# Editing a nanobody against a bacterial zinc-finger domain protein

The target is a transcription factor zinc-finger domain-containing protein from Bacteria.

Target sequence: MIPVCPKCDVPLLILRFQEVEVDYCDRCRGLWLDAGEIEELLGPQRDDMLVRALNQPAEARPTRYLCPRCDQPLHEIPVLDVKLDRCPTGHGLWFDDGELRRVLARGGAQESVAYLNALFGKT

Starting nanobody, the first template, with each chain numbered sequentially: QVQLQESGGGLVQPGGSLRLSCSASGSISGLDLMGWYRQALGKQRELVANIFELNIEAYIDSVKGRFTISRDNAKNMVYLQMNSLKPEDTAVYFCNAVKDISRRGDPEYQYWGQGTQVTVSS

Modelled complex:
């Protein structure tokens, strides 16, 4: 199955960040990260509060957007000052344009933010 | 003004390999993004692969694992190594470059080569 953007319904591109592969929508600039990949980008000194928020218990807040891996409705979760879309069966997270940058910046992951600047330009 | 020149196209049997090259010249400072597009007969031009600064690579799903994009900034070259070629890869391949990645949607910030034909014979 070719994964498609939950918002745009177009095929996702495969991006390679060194050892991490993520899915990217060139139309809306959103990103899909498989389970575990956000922790890779945050690095070993990641904030416990941020990690706890990313792994918060399931709560039924379904959206109309579908998981690129299983087609189940993504559920909205609050993380810091953004609302992310999470697969209820644990496949991963969807980040709208700018959201991954904000999470990584708040998490102190400066090298990972530099990769986003290369992808999207500096803000 | 940026000029892009492709080379390396040709006729190859299914399962074969080709390496495309793209040379950039002119006012080439600030080329944040380079890549390869292709256009098959009767179809719209489609992205194949991009390479960003910091060597971030992007691929469409159908070529992942078979094609590899790379960039040599010292020579102002971008390459597309195409392995395990299939008849559906037959197309004209165009090199593309973007000045200022934040303006990538603006045609005035994009530059195109003239294309090189890749034909995978059935």
């Amino acid at each position: 199955m070719i994964p498609v953007c939950p918002k745009c319904d177009v095929p996702l591109l495969i991006l390679r960040f060194q050892e991490v592969e993520v899915d990217y929508c060139d139309r809306c600039r959103g990103l899909w990260l498989d389970a575990g990949e956000i922790e890779e980008l945050l690095g070993p000194q990641r904030d416990d509060m941020l990690v706890r928020a990313l792994n918060q218990p399931a709560e039924a807040r379904p959206t109309r957007y579908l998981c690129p891996r299983c087609d189940q409705p993504l559920h909205e979760i609050p993380v810091l000052d953004v609302k992310l879309d999470r697969c209820p069966t644990g496949h991963g997270l969807w980040f709208d344009d700018g959201e991954l940058r904000r999470v990584l910046a708040r998490g102190g992951a400066q090298e990972s933010v530099a990769y986003l600047n290369a992808l999207f330009g500096k803000t | 003004q940026v000029q892009l020149q492709e080379s390396g196209g040709g006729l190859v049997q299914p399962g074969g390999s080709l390496r495309l090259s793209c040379s950039a010249s002119g006012s080439i400072s600030g080329l944040d993004l380079m890549g390869w597009y292709r256009q098959a007969l009767g179809k719209q031009r489609e992205l194949v692969a991009n390479i960003f600064e910091l060597n971030i690579e992007a691929y469409i799903d159908s070529v992942k694992g078979r094609f590899t994009i790379s960039r040599d900034n010292a020579k102002n070259m971008v390459y597309l190594q195409m392995n395990s070629l299939k008849p559906e890869d037959t197309a004209v391949y165009f090199c593309n470059a973007v000045k200022d990645i934040s303006r990538r949607g603006d045609p005035e910030y994009q530059y195109w080569g003239q294309g090189t034909q890749v034909t995978v014979s059935s």

The structures and effects described here are all computed by a structural model; they are likely, but nobody has verified them by measurement.

## CDR3 and its neighbours

Round 1. Is the D32E/I101V variant predicted to strengthen or weaken binding to the target? Asp32, in the binder's CDR1, has no steady contact with the target. Ile101, in CDR3, only grazes the target's Ala118, Leu119, Phe120 and Gly121, where a helix runs out into a loop.

Prediction: it strengthens binding, by a plain margin, and both edits enter the template. Val101 now sits firmly against the target's Leu119 and Phe120, and the binder's Arg104 side chain gains a hydrogen bond to the backbone of Leu119. A small hydrophobic side chain plausibly suits this greasy patch. Glu32 still touches nothing steadily, so its share is unclear, and the edits are not separated.

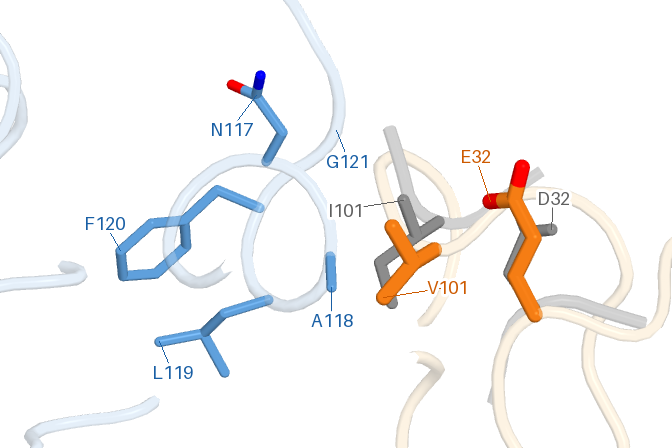
I101V and D32E, with the old side chains in gray, the new ones in orange and target residues including Leu119 and Phe120 in blue. In every panel, a dashed line is a polar contact in that particular model; the text counts only contacts that most of the models share.

Round 2. Could you say whether E53D/S102N is likely to hurt the interaction with the target? Glu53, in CDR2, lightly touches the target's Ala118. Ser102, in CDR3, brushes the target's Arg29 and Phe120.

Prediction: yes, it likely hurts it, and badly. The template stays as it is. The model no longer places either new residue reliably on the target. Both swaps are modest and the old contacts were slight, so the contacts do not explain so large a drop, nor do they show which edit matters more.

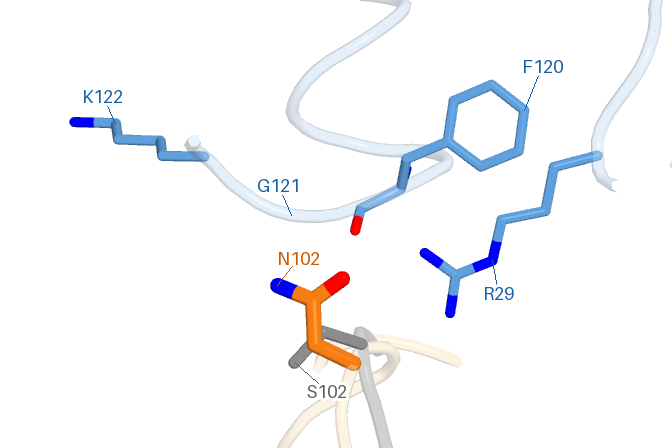
S102N laid onto the earlier design's pose, near the target's Arg29, Phe120, Gly121 and Lys122.

## The CDR2 stretch

Round 3. Which direction does binding move with I56Y/E57P? Both residues are in CDR2. Ile56 rests on the target's Phe17 and Tyr115. Glu57 pairs backbone to backbone with the target's Arg16, and its side chain forms a salt bridge with the same residue.

Prediction: downward, by a large step, so neither edit is kept. The modelled complex loses its dependable placement at both positions. One likely factor is that proline has no charge to offer Arg16, though the larger, more polar Tyr56 may contribute too; the round cannot divide the blame.

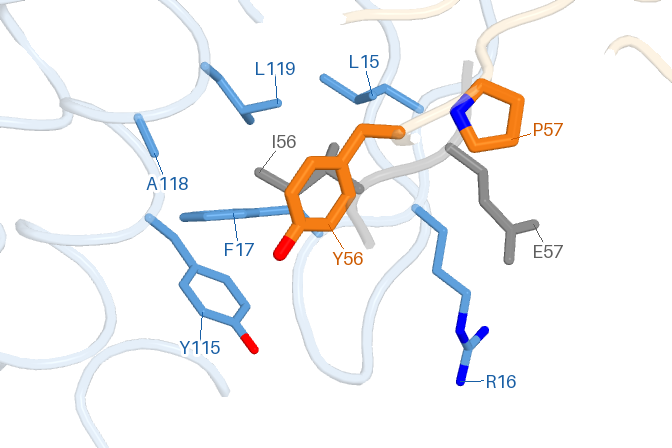
I56Y and E57P, with the target's Arg16, Phe17 and Tyr115 among the residues drawn.

Round 4. What does F52W/A58M do to the binding of the binder? Phe52, in CDR2, lies against the target's helix residue Leu119. Ala58, further along the same loop, makes only light contact with the target's strand residues Ile14 and Leu15.

Prediction: it impairs binding, and the loss is large. The template is unchanged. Neither Trp52 nor Met58 is placed with confidence. Both side chains are bigger than the ones they replace, so a poor fit at one position or both is a reasonable inference, but this pairing cannot say which.

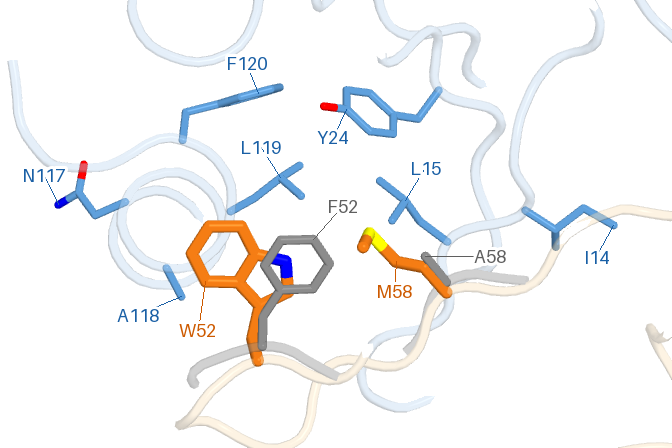
F52W and A58M laid onto the earlier design's pose, near the target's Ile14, Leu15 and Leu119.

Round 5. Is the A58P/Y59R variant predicted to strengthen or weaken binding to the target? Ala58 still has just its light touch on the target's Ile14 and Leu15. Next to it in CDR2, Tyr59 shares a backbone-to-backbone hydrogen bond with Ile14.

Prediction: it weakens binding severely, and both edits are dropped. No trustworthy placement survives for Pro58 or Arg59. Proline's rigid ring may disturb the backbone pairing on either side of it, but the charged Arg59 arrives in the same round, so the cause stays open.

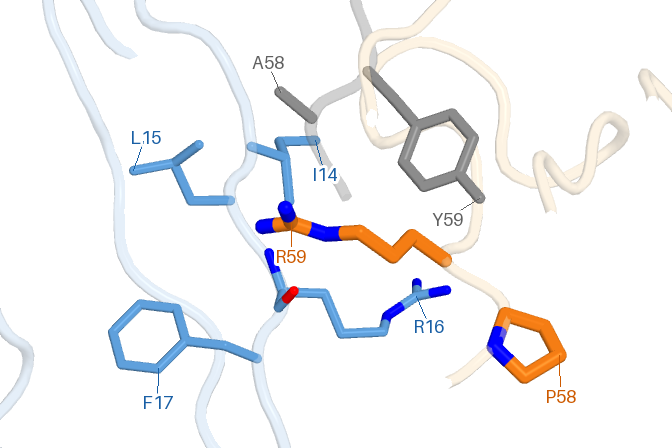
Y59R and A58P laid onto the earlier design's pose, with the target's Ile14, Leu15, Arg16 and Phe17.

Round 6. Is E57M/Y59P likely to hurt the interaction with the target? Glu57 brings both its backbone pairing and its salt bridge to the target's Arg16, while Tyr59 brings its backbone hydrogen bond with Ile14.

Prediction: yes, it likely hurts it a great deal. The template carries on without these edits. The model cannot settle either residue at the interface. Methionine has no charge with which to answer Arg16, which probably costs something, though proline at 59 may cost as much or more.

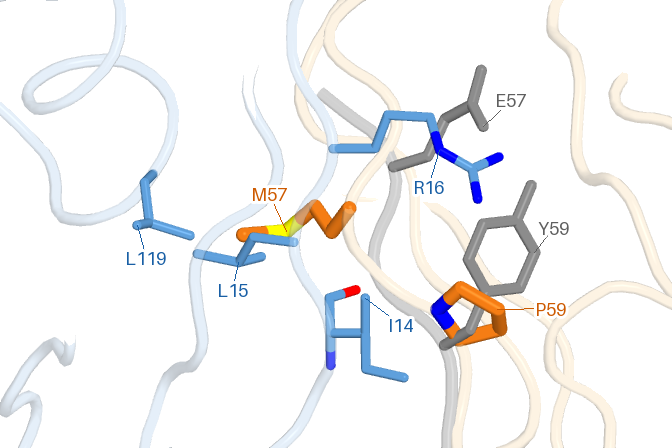
E57M and Y59P laid onto the earlier design's pose, near the target's Ile14, Leu15 and Arg16.

Round 7. Which direction does binding move with Y59F/S102T? Tyr59 contributes its backbone hydrogen bond with the target's Ile14, and its side chain has no firm packing of its own. Ser102, in CDR3, brushes the target's Arg29 and Phe120.

Prediction: upward, by a plain margin, and both edits join the template. Phe59 keeps the backbone hydrogen bond and adds packing on the target's Ile14 and Arg16. Without the hydroxyl the ring is more hydrophobic, which plausibly suits Ile14. Thr102 makes only light contact, now with Phe120 and Gly121. The two edits come as a pair, so neither can claim the gain alone.

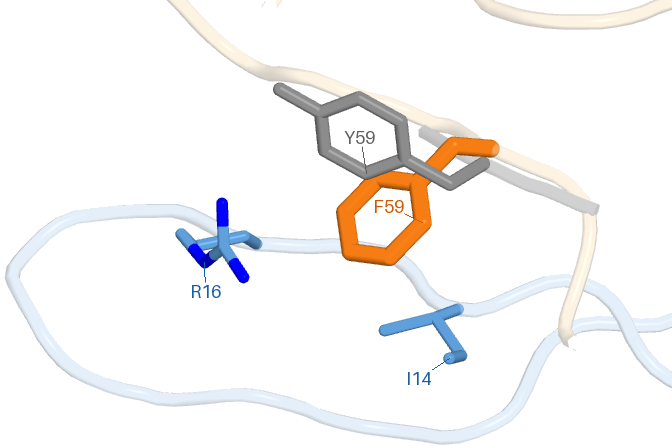
Y59F beside the target's Ile14 and Arg16.

Round 8. What does F52V do to the binding of the binder? This is a single edit in CDR2, where Phe52 packs against the target's Leu119.

Prediction: it impairs binding, with a large loss, and Phe52 stays in the template. Val52 has no reliable placement on the target. Valine is smaller and lacks the aromatic ring, so it probably covers too little of Leu119. Here the edit stands alone, so the predicted drop belongs to it.

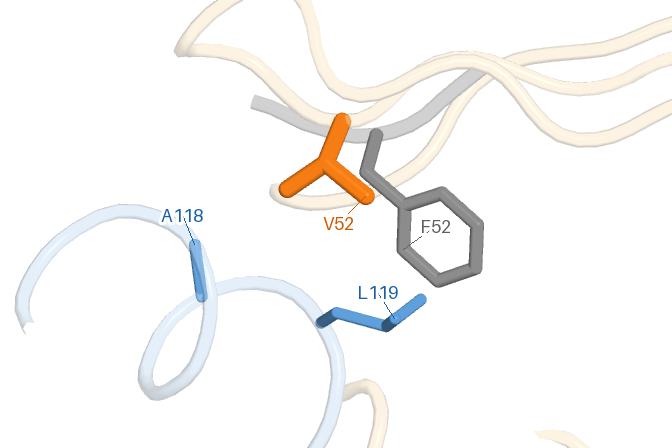
F52V beside the target's Ala118 and Leu119.

Round 9. Is the L54F/F59Y variant predicted to strengthen or weaken binding to the target? Leu54, in CDR2, nestles against the target's helix at Ala114, Tyr115 and Ala118. Phe59 has its backbone hydrogen bond with Ile14 and its packing on Ile14 and Arg16; F59Y would put the starting residue back.

Prediction: it weakens binding by a large amount, so the template keeps Leu54 and Phe59. Phe54 touches the same three helix residues as before. Tyr59 holds the backbone hydrogen bond but gives up the side-chain packing. That loss fits the direction of the result, yet a bulkier ring at 54 could also be at fault.

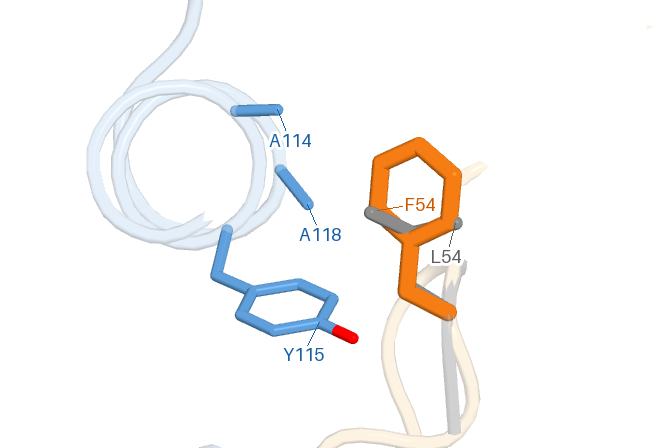
L54F beside the target's Ala114, Tyr115 and Ala118.

## Arg104 in CDR3

Round 10. Is R104K likely to hurt the interaction with the target? In the template, the side chain of Arg104 makes a salt bridge with the target's loop residue Asp26 and hydrogen bonds to Tyr24 and to the backbone of Leu119.

Prediction: no, the interaction probably stays about the same. With no gain to bank, the template keeps arginine. Lys104 retains the salt bridge with Asp26 but loses both hydrogen bonds. The inference is that positive charge facing Asp26 counts for more here than the additional hydrogen bonds.

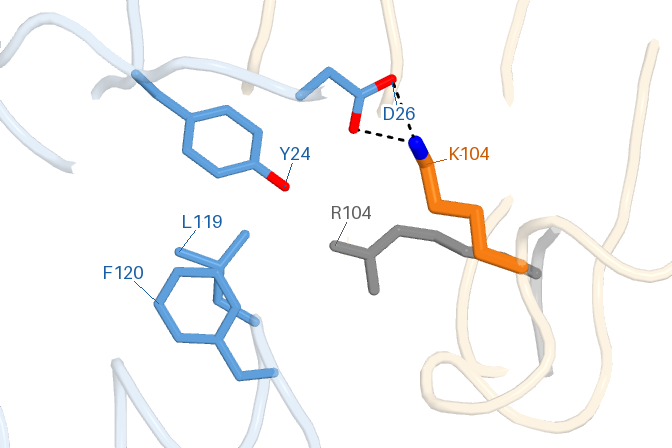
R104K, with the target's Tyr24, Asp26, Leu119 and Phe120.

## CDR2 against strands and helix

Round 11. Which direction does binding move with A58L? Ala58 sits in CDR2 between two residues that pair with the target's strand, and its own small side chain only skims Ile14 and Leu15.

Prediction: upward, plainly, and Leu58 enters the template. It packs on the target's Leu13, Leu15 and Tyr24. The larger hydrophobic side chain likely fills space that alanine leaves open. Meanwhile Arg104 loses its hydrogen bonds to Tyr24 and the Leu119 backbone but keeps the salt bridge with Asp26. As a lone edit, A58L accounts for the predicted gain.

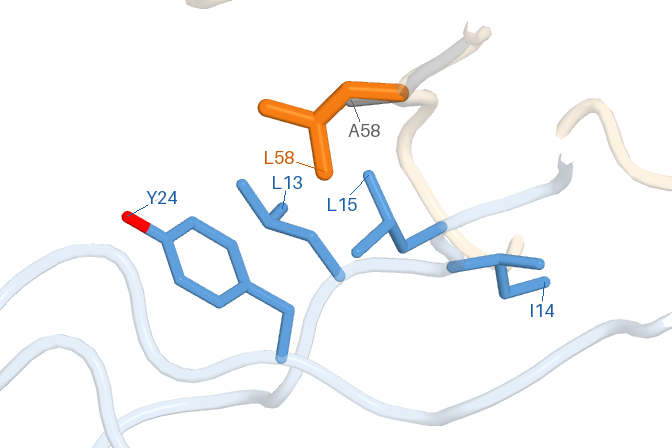
A58L, with the target's Leu13, Ile14, Leu15 and Tyr24.

Round 12. What does L58I/V101P do to the binding of the binder? Leu58 packs on the target's Leu13, Leu15 and Tyr24. Val101, over in CDR3, leans on Leu119.

Prediction: it impairs binding heavily, and the template is untouched. Ile58 covers the same three target residues, but Pro101 has no steady contact, and the binder's Ile56 loses its packing on Leu15. The lost hydrophobic contact at 101 is the more visible change, though the altered side-chain shape at 58 cannot be cleared.

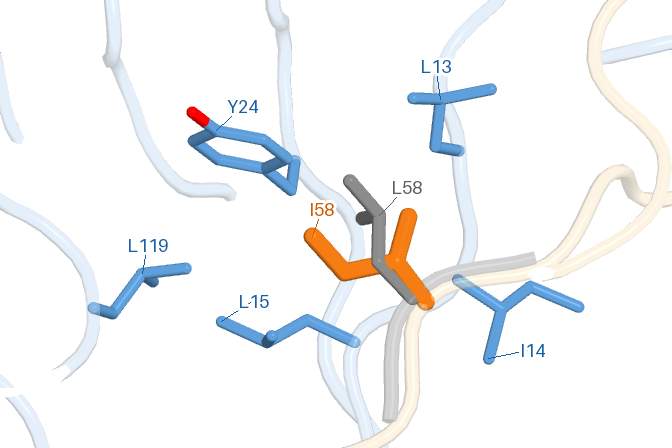
L58I, with the target's Leu13, Leu15, Tyr24 and Leu119 among the residues drawn.

Round 13. Is the F52V/F59L variant predicted to strengthen or weaken binding to the target? Phe52 packs on the target's Leu119. Phe59 combines its backbone hydrogen bond with Ile14 and its packing on Ile14 and Arg16.

Prediction: it weakens binding, again by a large amount, and both phenylalanines remain. The model gives neither Val52 nor Leu59 a dependable position. F52V alone already brings a large predicted loss in round 8, which may be enough to explain this one. What F59L does by itself remains unknown.

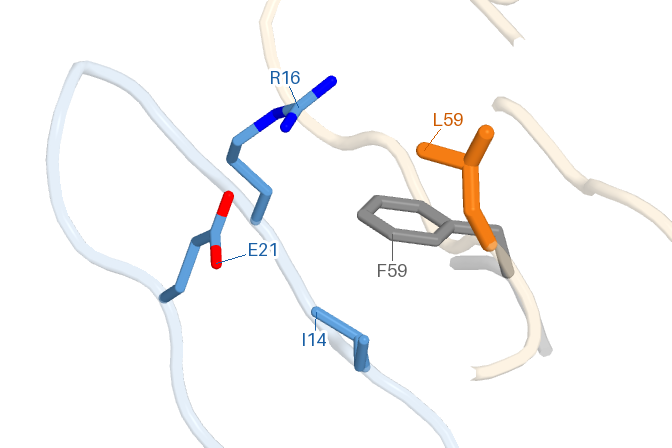
F59L laid onto the earlier design's pose, near the target's Ile14, Arg16 and Glu21.

Round 14. Is L54M likely to hurt the interaction with the target? Leu54 packs on the helix residues Ala114, Tyr115 and Ala118.

Prediction: no, the interaction probably stays about the same, and the template keeps leucine. Met54 packs on the same three residues. Both side chains are hydrophobic and of similar size, which likely explains why the swap is tolerated.

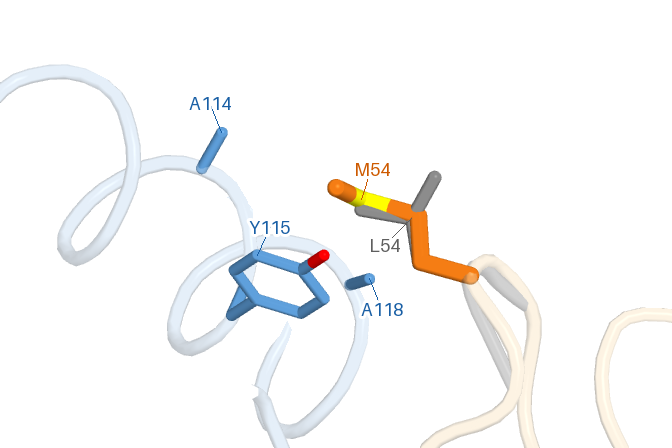
L54M beside the target's Ala114, Tyr115 and Ala118.

Round 15. Which direction does binding move with N55Q? Asn55, in CDR2, makes a slight contact with the target's Arg16.

Prediction: downward, and by a large step, so Asn55 stays. Gln55 makes the same slight contact with Arg16. Glutamine is longer but otherwise chemically close to asparagine, and the contacts offer no explanation for the size of the loss.

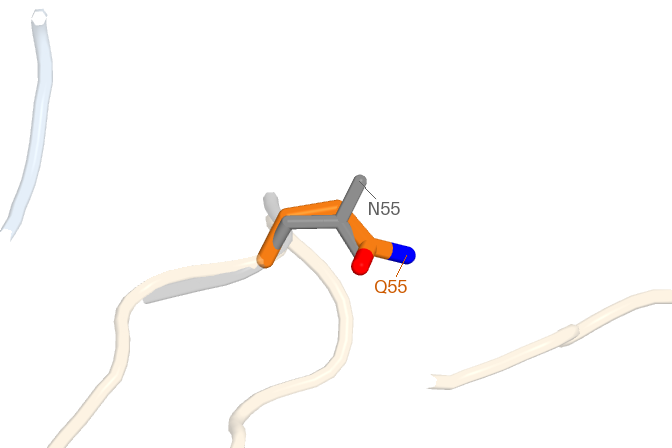
N55Q, with no target residue close enough to be drawn.

## CDR3 and CDR2 side by side

Round 16. What does R104G do to the binding of the binder? In the current template, Arg104 in CDR3 holds a salt bridge with the target's Asp26.

Prediction: it impairs binding, with a large loss, and arginine stays. Gly104 has no side chain to reach the target, and its placement is no longer reliable. Set beside the tolerated lysine of round 10, this suggests that a positive charge opposite Asp26 is what the position needs.

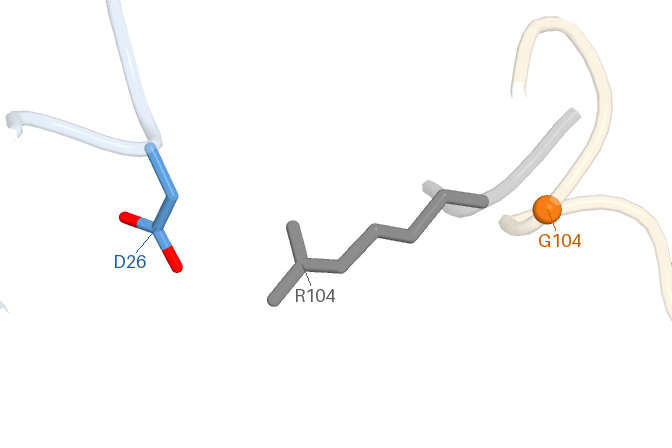
R104G, with the target's Asp26.

Round 17. Is the L54G/V101I variant predicted to strengthen or weaken binding to the target? Leu54 packs on the target's Ala114, Tyr115 and Ala118, and Val101 on Leu119.

Prediction: it weakens binding by a large amount, and neither edit is kept. Gly54 merely grazes Tyr115, while Ile101 packs on both Ala118 and Leu119. Ile56 loses its packing on Leu15. Removing the side chain at 54 probably leaves the helix poorly covered, but the round does not isolate that edit.

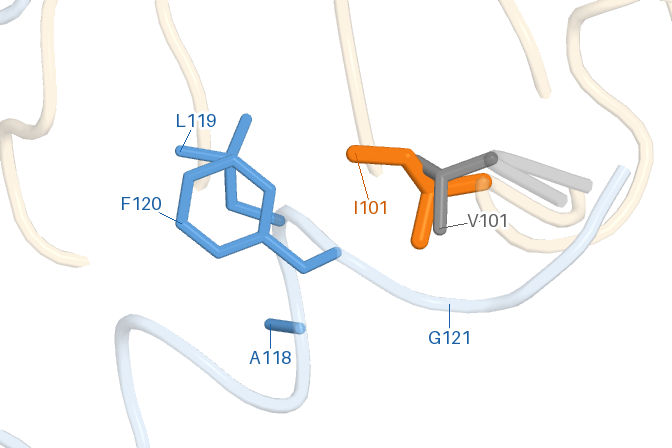
V101I, with the target's Ala118, Leu119, Phe120 and Gly121.

Round 18. Is L54D/F59L likely to hurt the interaction with the target? Leu54 covers the same helix patch, and Phe59 has its backbone hydrogen bond with Ile14 and its packing on Ile14 and Arg16.

Prediction: yes, it likely hurts it severely, and the template stands. Neither new residue is confidently placed. A negative charge at 54, facing a largely hydrophobic patch, is a plausible cause. F59L again comes with a partner, so its own effect is still unresolved.

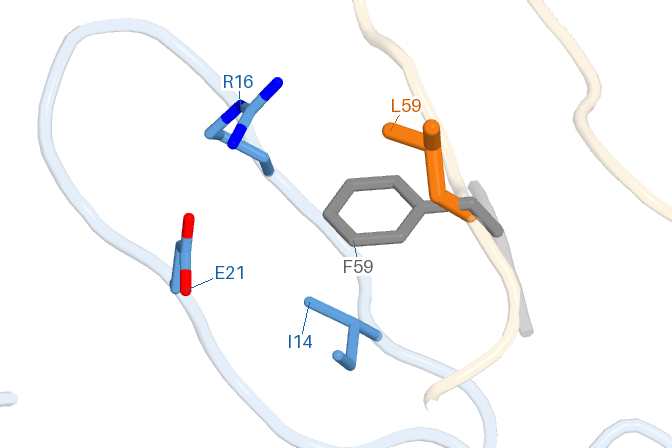
F59L laid onto the earlier design's pose, near the target's Ile14, Arg16 and Glu21.

## The final design

The best design overall is the template as it stands after round 11, carrying D32E, I101V, Y59F, S102T and A58L. Its predicted improvement over the start is large, and its modelled interface is confident.

Final nanobody: QVQLQESGGGLVQPGGSLRLSCSASGSISGLELMGWYRQALGKQRELVANIFELNIELFIDSVKGRFTISRDNAKNMVYLQMNSLKPEDTAVYFCNAVKDVTRRGDPEYQYWGQGTQVTVSS

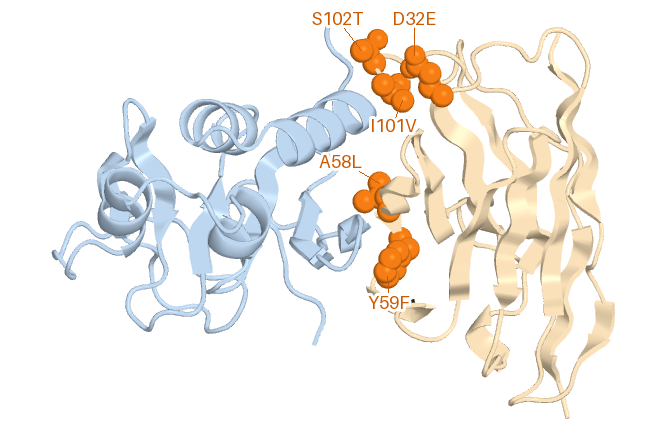
The whole final complex, with the target in pale blue, the binder in pale orange and the side chains that differ from the start as orange spheres.

## What this target wants from a binder

The predictions favor a CDR2 that pairs with the target's strand and fills the hydrophobic surface around it. Position 58 wants a sizeable hydrophobic side chain: leucine beats alanine in a clean comparison. At 59, phenylalanine is the favored choice, keeping the backbone hydrogen bond with Ile14 and packing on Ile14 and Arg16, although every edit there is tested with a partner.

Against the helix, position 52 needs its phenylalanine, since valine alone is costly and tryptophan fails in a pair. Position 54 accepts leucine or methionine. Phenylalanine, glycine and aspartate there all appear in losing pairs, so they are best avoided, with some doubt about each.

Charge matters at two places. Glu57 answers the target's Arg16, and both uncharged replacements sit in losing pairs. Position 104 needs a positive side chain opposite Asp26: lysine will do, glycine will not.

In CDR3, valine at 101 is a sound choice against Leu119, and proline looks risky. Proline is also a poor bet at 57, 58 and 59, where it only ever appears in variants with large predicted losses. Asn55 is best left alone, even though its contacts do not say why.